We start with a nanobody of 123 residues and its target, a PCRF domain-containing protein from a Chloroflexota bacterium.

Here is the target: MTNLNADDQSPEKHPSGDKAQVERYQQLVLEYEKLAAEIDGLLMRNDGGTEEMSDEDYRRYRKLADQRDEVHNQLRHLESILFDDN

And here is the starting binder, numbered straight along its chain: QVQLVETGGGLVQAGGSLRLSCVASGGTSRISSMGWFRQAPGKERDFVAGIYLSIGITYYQDSVKGRFTISRDNAKNTVYLQMNSLKPEDTAVYYCKALVPSPDSPFDYYGVWGRGTLVTVSS

Folding the sequences together gives this model.
């Protein structure tokens, strides 16, 4: 969960451009969670750390982590736009 | 510190079922995933099943797929392993594991292990 403060339940007052950004945000949240789950799968097999990974697992871990970090950056950007005080 | 306690092991006949439970305590909001491993006598500890707690995505070792089901109850900080159609080769000590982000680096994780629970499947 990206933040705990309740959404205002009145998003219908937003222009259609804002609705598109909310939909984009929701898609990015799902993408983030899928990437995080794949990373956890690799970590679970490797006793929780990257030091014990095979070269193949480490390369896949790095690719997934970079993708997750990029999605995270996009989420933080949209959060600053979509939430007035943040 | 995160602590894990497994219960539910025991002796069962081949073809039978058991349900294992793993209760987590101590800083449980930081746990990203939980799972099960098993270690048969004289063998290495092998992955069995895991679950990503946030949205419930599950992973299974091929040899247990279709027979074992991992599930969660986040309100109770508990994961379960439902083991059906048990075979003698499923005999092992079953360990619960939790993945926890390192306090020094959120990109590093460490595993926390329970003490294990013995499952014996007789023919």

Every structure and binding outcome we discuss comes from computer prediction, with nothing measured in an assay.

The nanobody sits along a target helix running past Glu33, Ala37, Asp40 and Met44. Its CDR2 loop covers the Glu33 end, CDR1 hydrogen-bonds to Asp40, and framework residues Phe37 and Phe47 rest on the target's Met44. CDR3 reaches the target's Leu43, the loop at Asp47, and Arg68. Each round mutates the best design so far, which we call the baseline.

## Round 1: positions 57, 107 and 109

We change the binder's isoleucine 57 to proline, phenylalanine 107 to histidine and tyrosine 109 to phenylalanine. The originals contact the target's Ala37, Arg68, and Leu43 with Gly48, respectively. The variant shows greatly reduced predicted binding, and no reliable pose emerges. Proline may distort the CDR2 backbone, but we cannot separate the three effects.

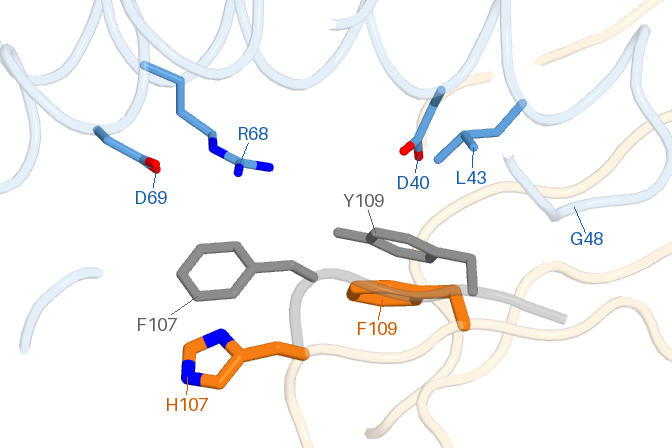
Tyrosine 109 to phenylalanine and phenylalanine 107 to histidine are overlaid on the earlier pose near target Leu43 and Arg68, with old side chains gray, new ones orange and target residues blue. Dashes in these pictures mark polar contacts in a single prediction; the description keeps to bonds found in a majority of the models.

## Round 2: positions 54, 99 and 111

Next come serine 54 to histidine, leucine 99 to phenylalanine and glycine 111 to histidine. Ser54 hydrogen-bonds to the target's Glu33, Leu99 nestles against Asp40, Leu43 and Met44, and Gly111 grazes Asp47. The prediction places this variant far below the baseline, with its position uncertain. All three replacements add bulk, so crowding is plausible.

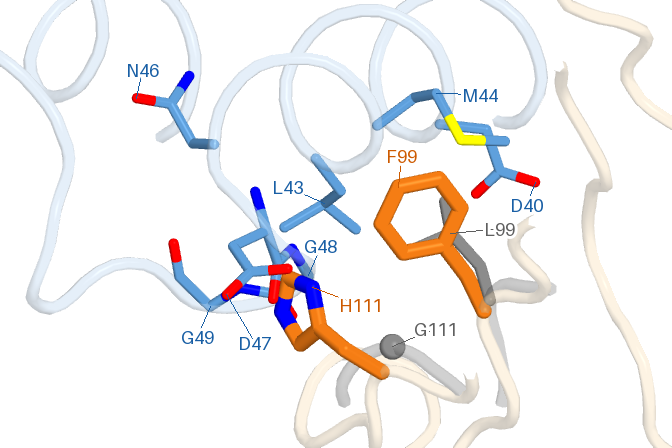
Leucine 99 to phenylalanine and glycine 111 to histidine are overlaid on the earlier pose near target Leu43, Met44 and Asp47.

## Round 3: positions 54, 57 and 99

Serine 54 to histidine returns, with isoleucine 57 to phenylalanine and leucine 99 to valine. These sites meet the target at Glu33, Ala37 and the patch around Leu43. The modelled hold becomes much looser, without a dependable pose. Valine may not reach as far as leucine, though either companion mutation could be responsible.

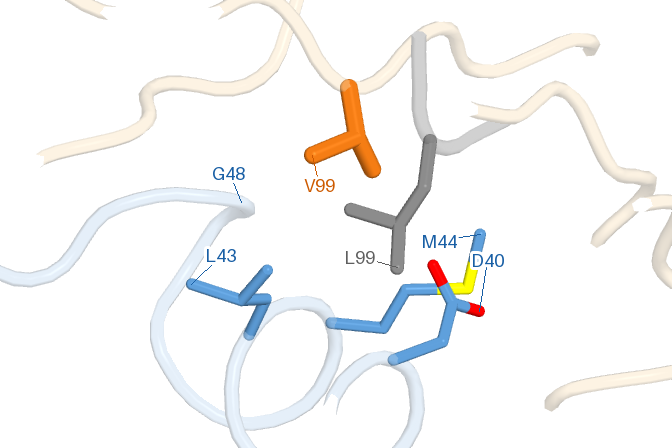
Leucine 99 to valine is shown with target Asp40, Leu43 and Met44.

## Round 4: position 99

Now we change only leucine 99 to asparagine, at the CDR3 site lying against the target's Asp40, Leu43 and Met44. This disfavors predicted binding. Asn99 only brushes Asp40 and Met44. The binder's Tyr59 gains a hydrogen bond to Asp40, but Ser33 and Tyr52 each lose some packing. A polar amide seems a poor partner for the oily leucine and methionine opposite.

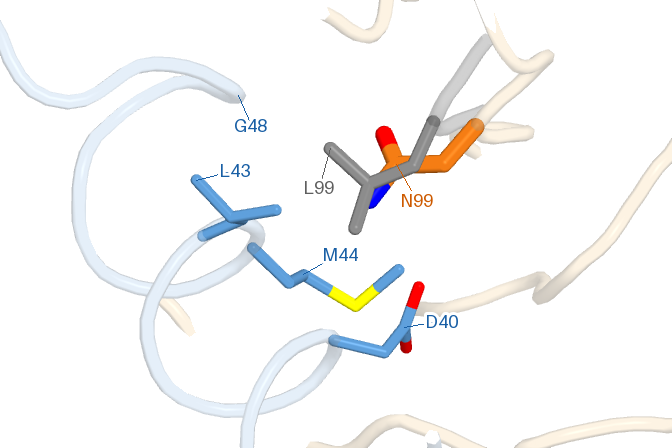
Leucine 99 to asparagine is shown with target Asp40, Leu43 and Met44.

## Round 5: positions 55, 57 and 109

We combine isoleucine 55 to leucine, isoleucine 57 to phenylalanine and tyrosine 109 to phenylalanine. The originals lean on the target's Glu33, Ala37, and Leu43 with Gly48. The variant shows reduced computed binding. Leu55 keeps Glu33, Phe57 adds Lys34 to its Ala37 contact, and Phe109 keeps Leu43 but leaves Gly48. These modest changes do not clearly explain the decline.

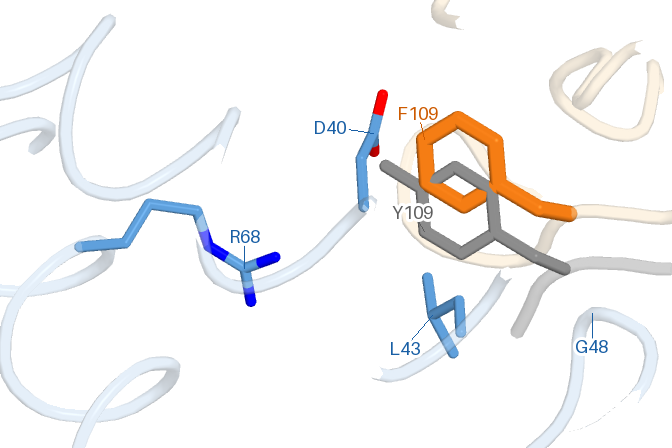
Tyrosine 109 to phenylalanine is shown with target Asp40, Leu43 and Gly48.

## Round 6: position 33

In CDR1 we change serine 33 to valine. The serine sits against the target's Asp40 and hydrogen-bonds to it. The prediction puts this far below the baseline and cannot settle on a pose. Valine has no hydroxyl and is bulkier, so it probably crowds the carboxylate while depriving it of a partner.

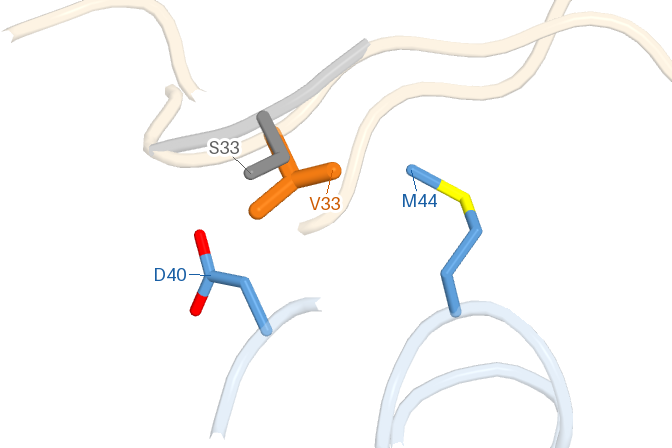
Serine 33 to valine is overlaid on the earlier pose near target Asp40 and Met44.

## Round 7: positions 52, 57 and 99

Here we have tyrosine 52 to histidine, isoleucine 57 to leucine and leucine 99 to tyrosine. Tyr52 hydrogen-bonds to the target's Glu33 and spreads across Ala36, Ala37 and Asp40. Ile57 touches Ala37, and Leu99 the Leu43 patch. The predicted hold is much looser, with no trustworthy placement. Both a shorter ring at 52 and a larger side chain at 99 could contribute.

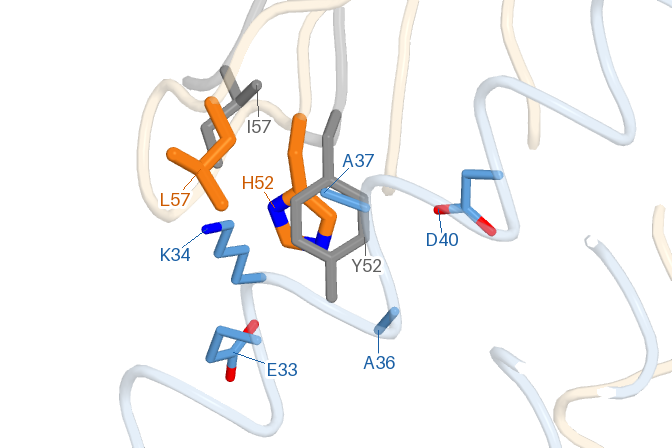
Tyrosine 52 to histidine and isoleucine 57 to leucine are shown with target Glu33, Ala37 and Asp40.

## Round 8: position 99

We take leucine 99 to phenylalanine by itself, again facing the target's Asp40, Leu43 and Met44. It strongly disfavors modelled binding, and no clear pose remains. Together with the asparagine result, this suggests the site needs both a nonpolar side chain and the right shape. This mutation alone could account for round 2.

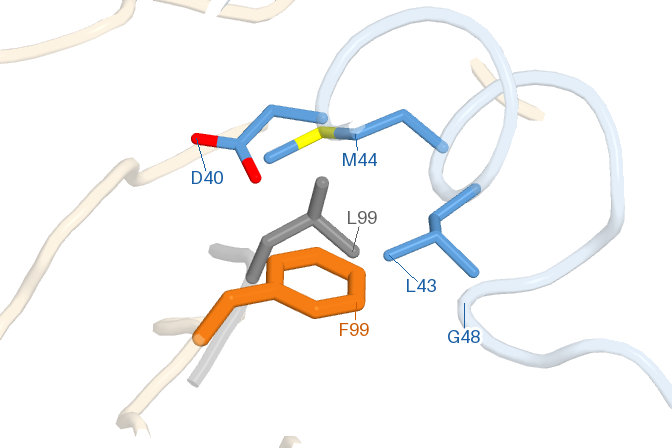
Leucine 99 to phenylalanine is shown with target Asp40, Leu43 and Met44.

## Round 9: position 59

In CDR2 we change tyrosine 59 to leucine. The tyrosine lies over the target's Ala37 and Gly41 and hydrogen-bonds to the Ala37 backbone. The variant shows sharply reduced predicted binding and cannot be placed reliably. Those small residues leave the helix backbone accessible, which likely suits a flat ring with a hydroxyl. Leucine offers neither feature.

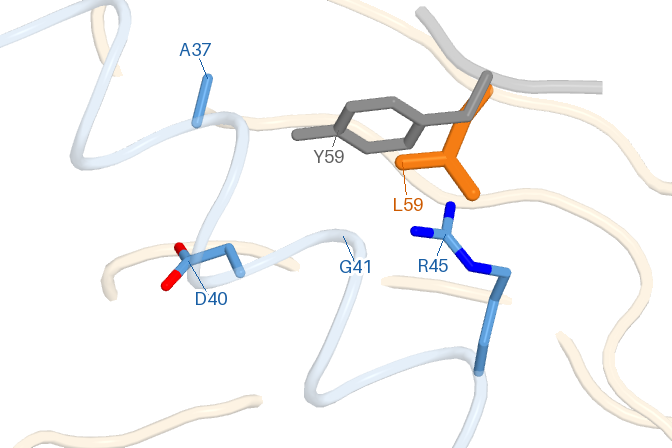
Tyrosine 59 to leucine is shown with target Ala37, Asp40 and Gly41.

## Round 10: position 109

In CDR3 we change tyrosine 109 to arginine, replacing a ring that rests on the target's Leu43 and Gly48. The prediction places it above the baseline, so we carry it forward. Arg109 still packs against Leu43 and now forms a salt bridge with Asp40. Its long stem probably preserves the nonpolar contact while its positive tip pairs with the acid, something neither tyrosine nor phenylalanine can do.

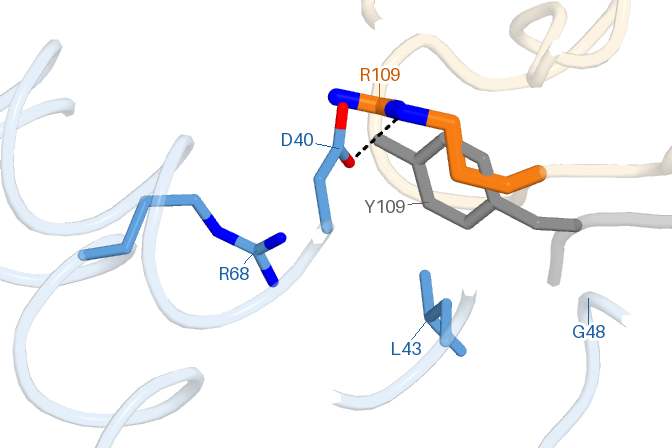
Tyrosine 109 to arginine is shown with target Asp40, Leu43 and Gly48.

## Round 11: position 106

We change proline 106 to glycine, at a CDR3 position with no lasting target contact. The modelled hold tightens, and this becomes the baseline. Gly106 makes no lasting contact in this model either, but other residues rearrange. The binder's Arg45 forms a salt bridge with the target's Asp47, and framework Phe37 packs against that same aspartate. Lys97 shifts its packing from Asp47 to Gly48, while Phe107 leaves Arg68. A more flexible loop may let the framework settle closer.

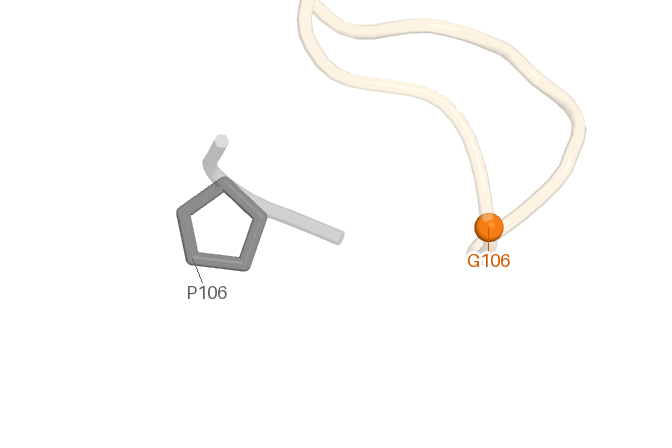
Proline 106 to glycine is shown with the old binder overlaid on the new pose and no target residue close enough to draw.

## Round 12: position 111

We change glycine 111 to glutamine, where the binder only skims the target's Gly48. This disfavors computed binding. Gln111 hydrogen-bonds to the backbone of Asp47 and Gly48 and packs on Asp47, and Phe107 returns to Arg68. However, the Arg45 salt bridge and the new Phe37 and Lys97 contacts from round 11 all vanish. The glutamine apparently displaces more valuable interactions than it makes.

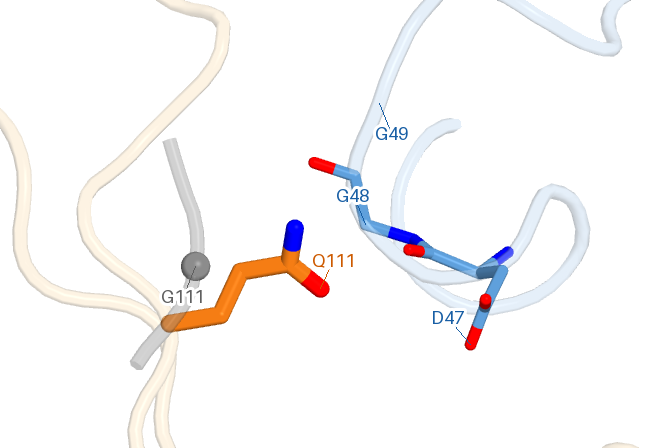
Glycine 111 to glutamine is shown with target Asp47, Gly48 and Gly49.

## Round 13: positions 55, 57 and 108

We combine isoleucine 55 to leucine, isoleucine 57 to threonine and aspartate 108 to glutamate. The isoleucines touch the target's Glu33 and Ala37, respectively, and Asp108 grazes Tyr61. The variant shows improved predicted binding, and all three mutations join the baseline. Leu55 now reaches both Glu33 and Lys34, Thr57 only brushes Ala37, and Glu108 still grazes Tyr61. The contacts explain little, and Leu55 also appeared in round 5, so no single mutation earns the credit.

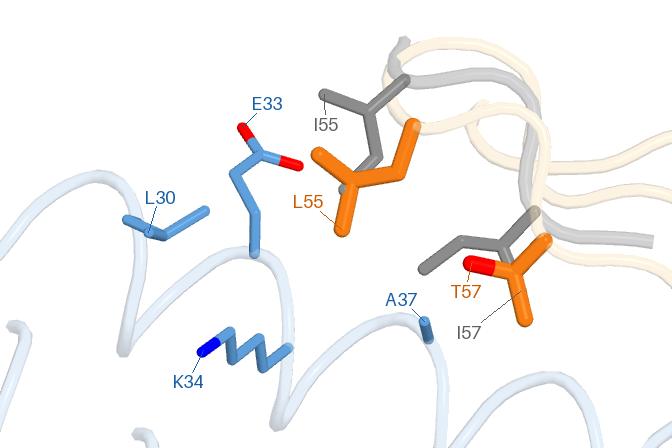
Isoleucine 55 to leucine and isoleucine 57 to threonine are shown with target Glu33, Lys34 and Ala37.

## Round 14: positions 35, 55 and 107

Next are glycine 35 to isoleucine, leucine 55 to aspartate and phenylalanine 107 to tryptophan. Gly35 skims the target's Met44, and Leu55 lies against Glu33 and Lys34. Phe107 now rests on Arg62, with its backbone hydrogen-bonded to Tyr61. The prediction puts this far below the baseline, with no convincing pose. Aspartate might repel Glu33, or either larger residue might clash.

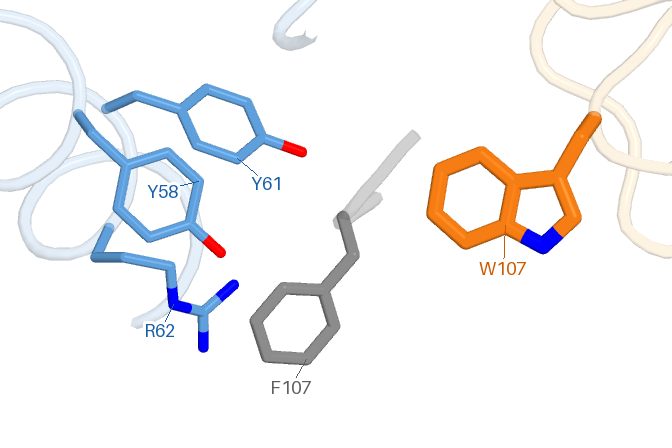
Phenylalanine 107 to tryptophan is overlaid on the earlier pose near target Tyr58, Tyr61 and Arg62.

## Round 15: position 52

We change tyrosine 52 to serine, replacing the residue that hydrogen-bonds to the target's Glu33 and covers Ala36, Ala37 and Asp40. The predicted hold is far looser, and the pose becomes uncertain. Serine keeps a hydroxyl but presumably lacks the reach and surface to span this stretch of helix.

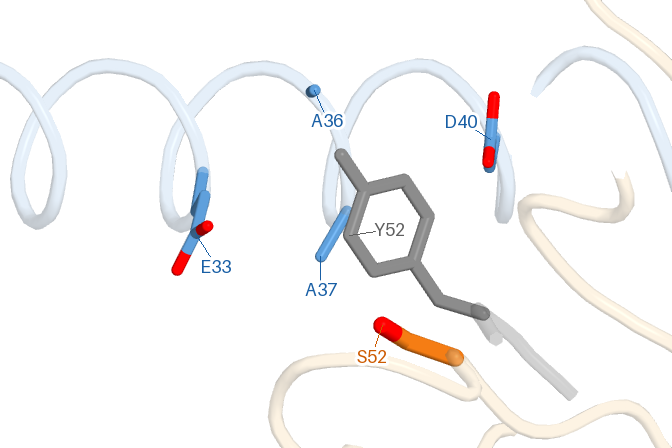
Tyrosine 52 to serine is shown with target Glu33, Ala36, Ala37 and Asp40.

## Round 16: position 97

We change lysine 97 to alanine. This CDR3 lysine hydrogen-bonds to the target's Asp47 backbone and packs against Gly48. The mutation strongly disfavors modelled binding. Ala97 has no stable contact, and the binder shifts. Gly106 finds the target's Tyr58, and Glu108 finds Leu43 and Thr50, but Ser32, Ser33 and Leu99 each lose an interaction with Asp40. The lysine seems to help anchor the whole arrangement.

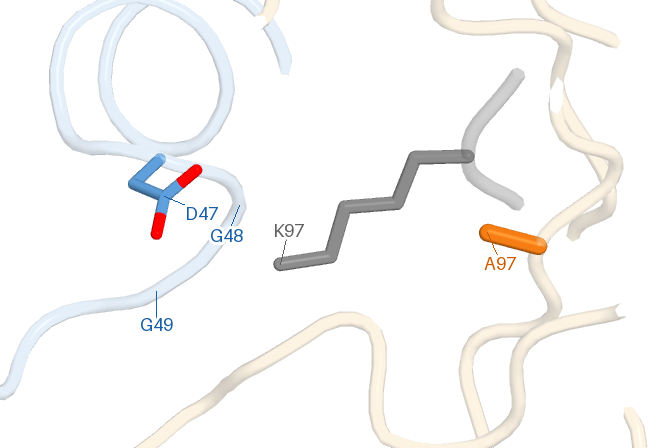
Lysine 97 to alanine is shown with target Asp47, Gly48 and Gly49.

## What the target asks of a binder

The best design comes from round 13 and carries Leu55, Thr57, Gly106, Glu108 and Arg109. It is predicted to bind far better than the start, with a confidently modelled interface.

Here is its sequence: QVQLVETGGGLVQAGGSLRLSCVASGGTSRISSMGWFRQAPGKERDFVAGIYLSLGTTYYQDSVKGRFTISRDNAKNTVYLQMNSLKPEDTAVYYCKALVPSPDSGFERYGVWGRGTLVTVSS

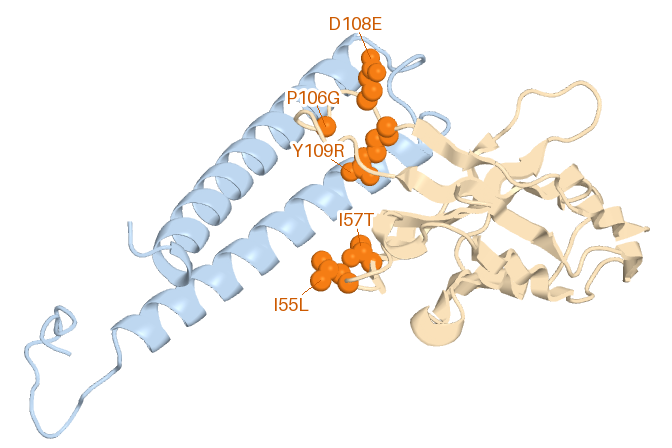
The final complex shows the target in pale blue, the binder in pale orange and side chains that differ from the start as orange spheres.

The predictions favor surrounding the target's Asp40 with polar partners: the binder's Ser32 and Ser33, and an arginine at 109, even though that arginine lies near the target's like-charged Arg68. They favor tyrosines at 52 and 59 to cover the helix and hydrogen-bond to it, and leucine at 99 against the target's Leu43 and Met44. At the target's Asp47 loop, they favor the binder's Lys97 and Arg45, with glycine at 106 apparently allowing the fit.

They disfavor trimming either tyrosine or Lys97, putting valine at 33, making 99 polar or aromatic, and filling the space at 111 with glutamine. The preferences at 55, 57 and 108 are less certain, because those positions only ever change in combination.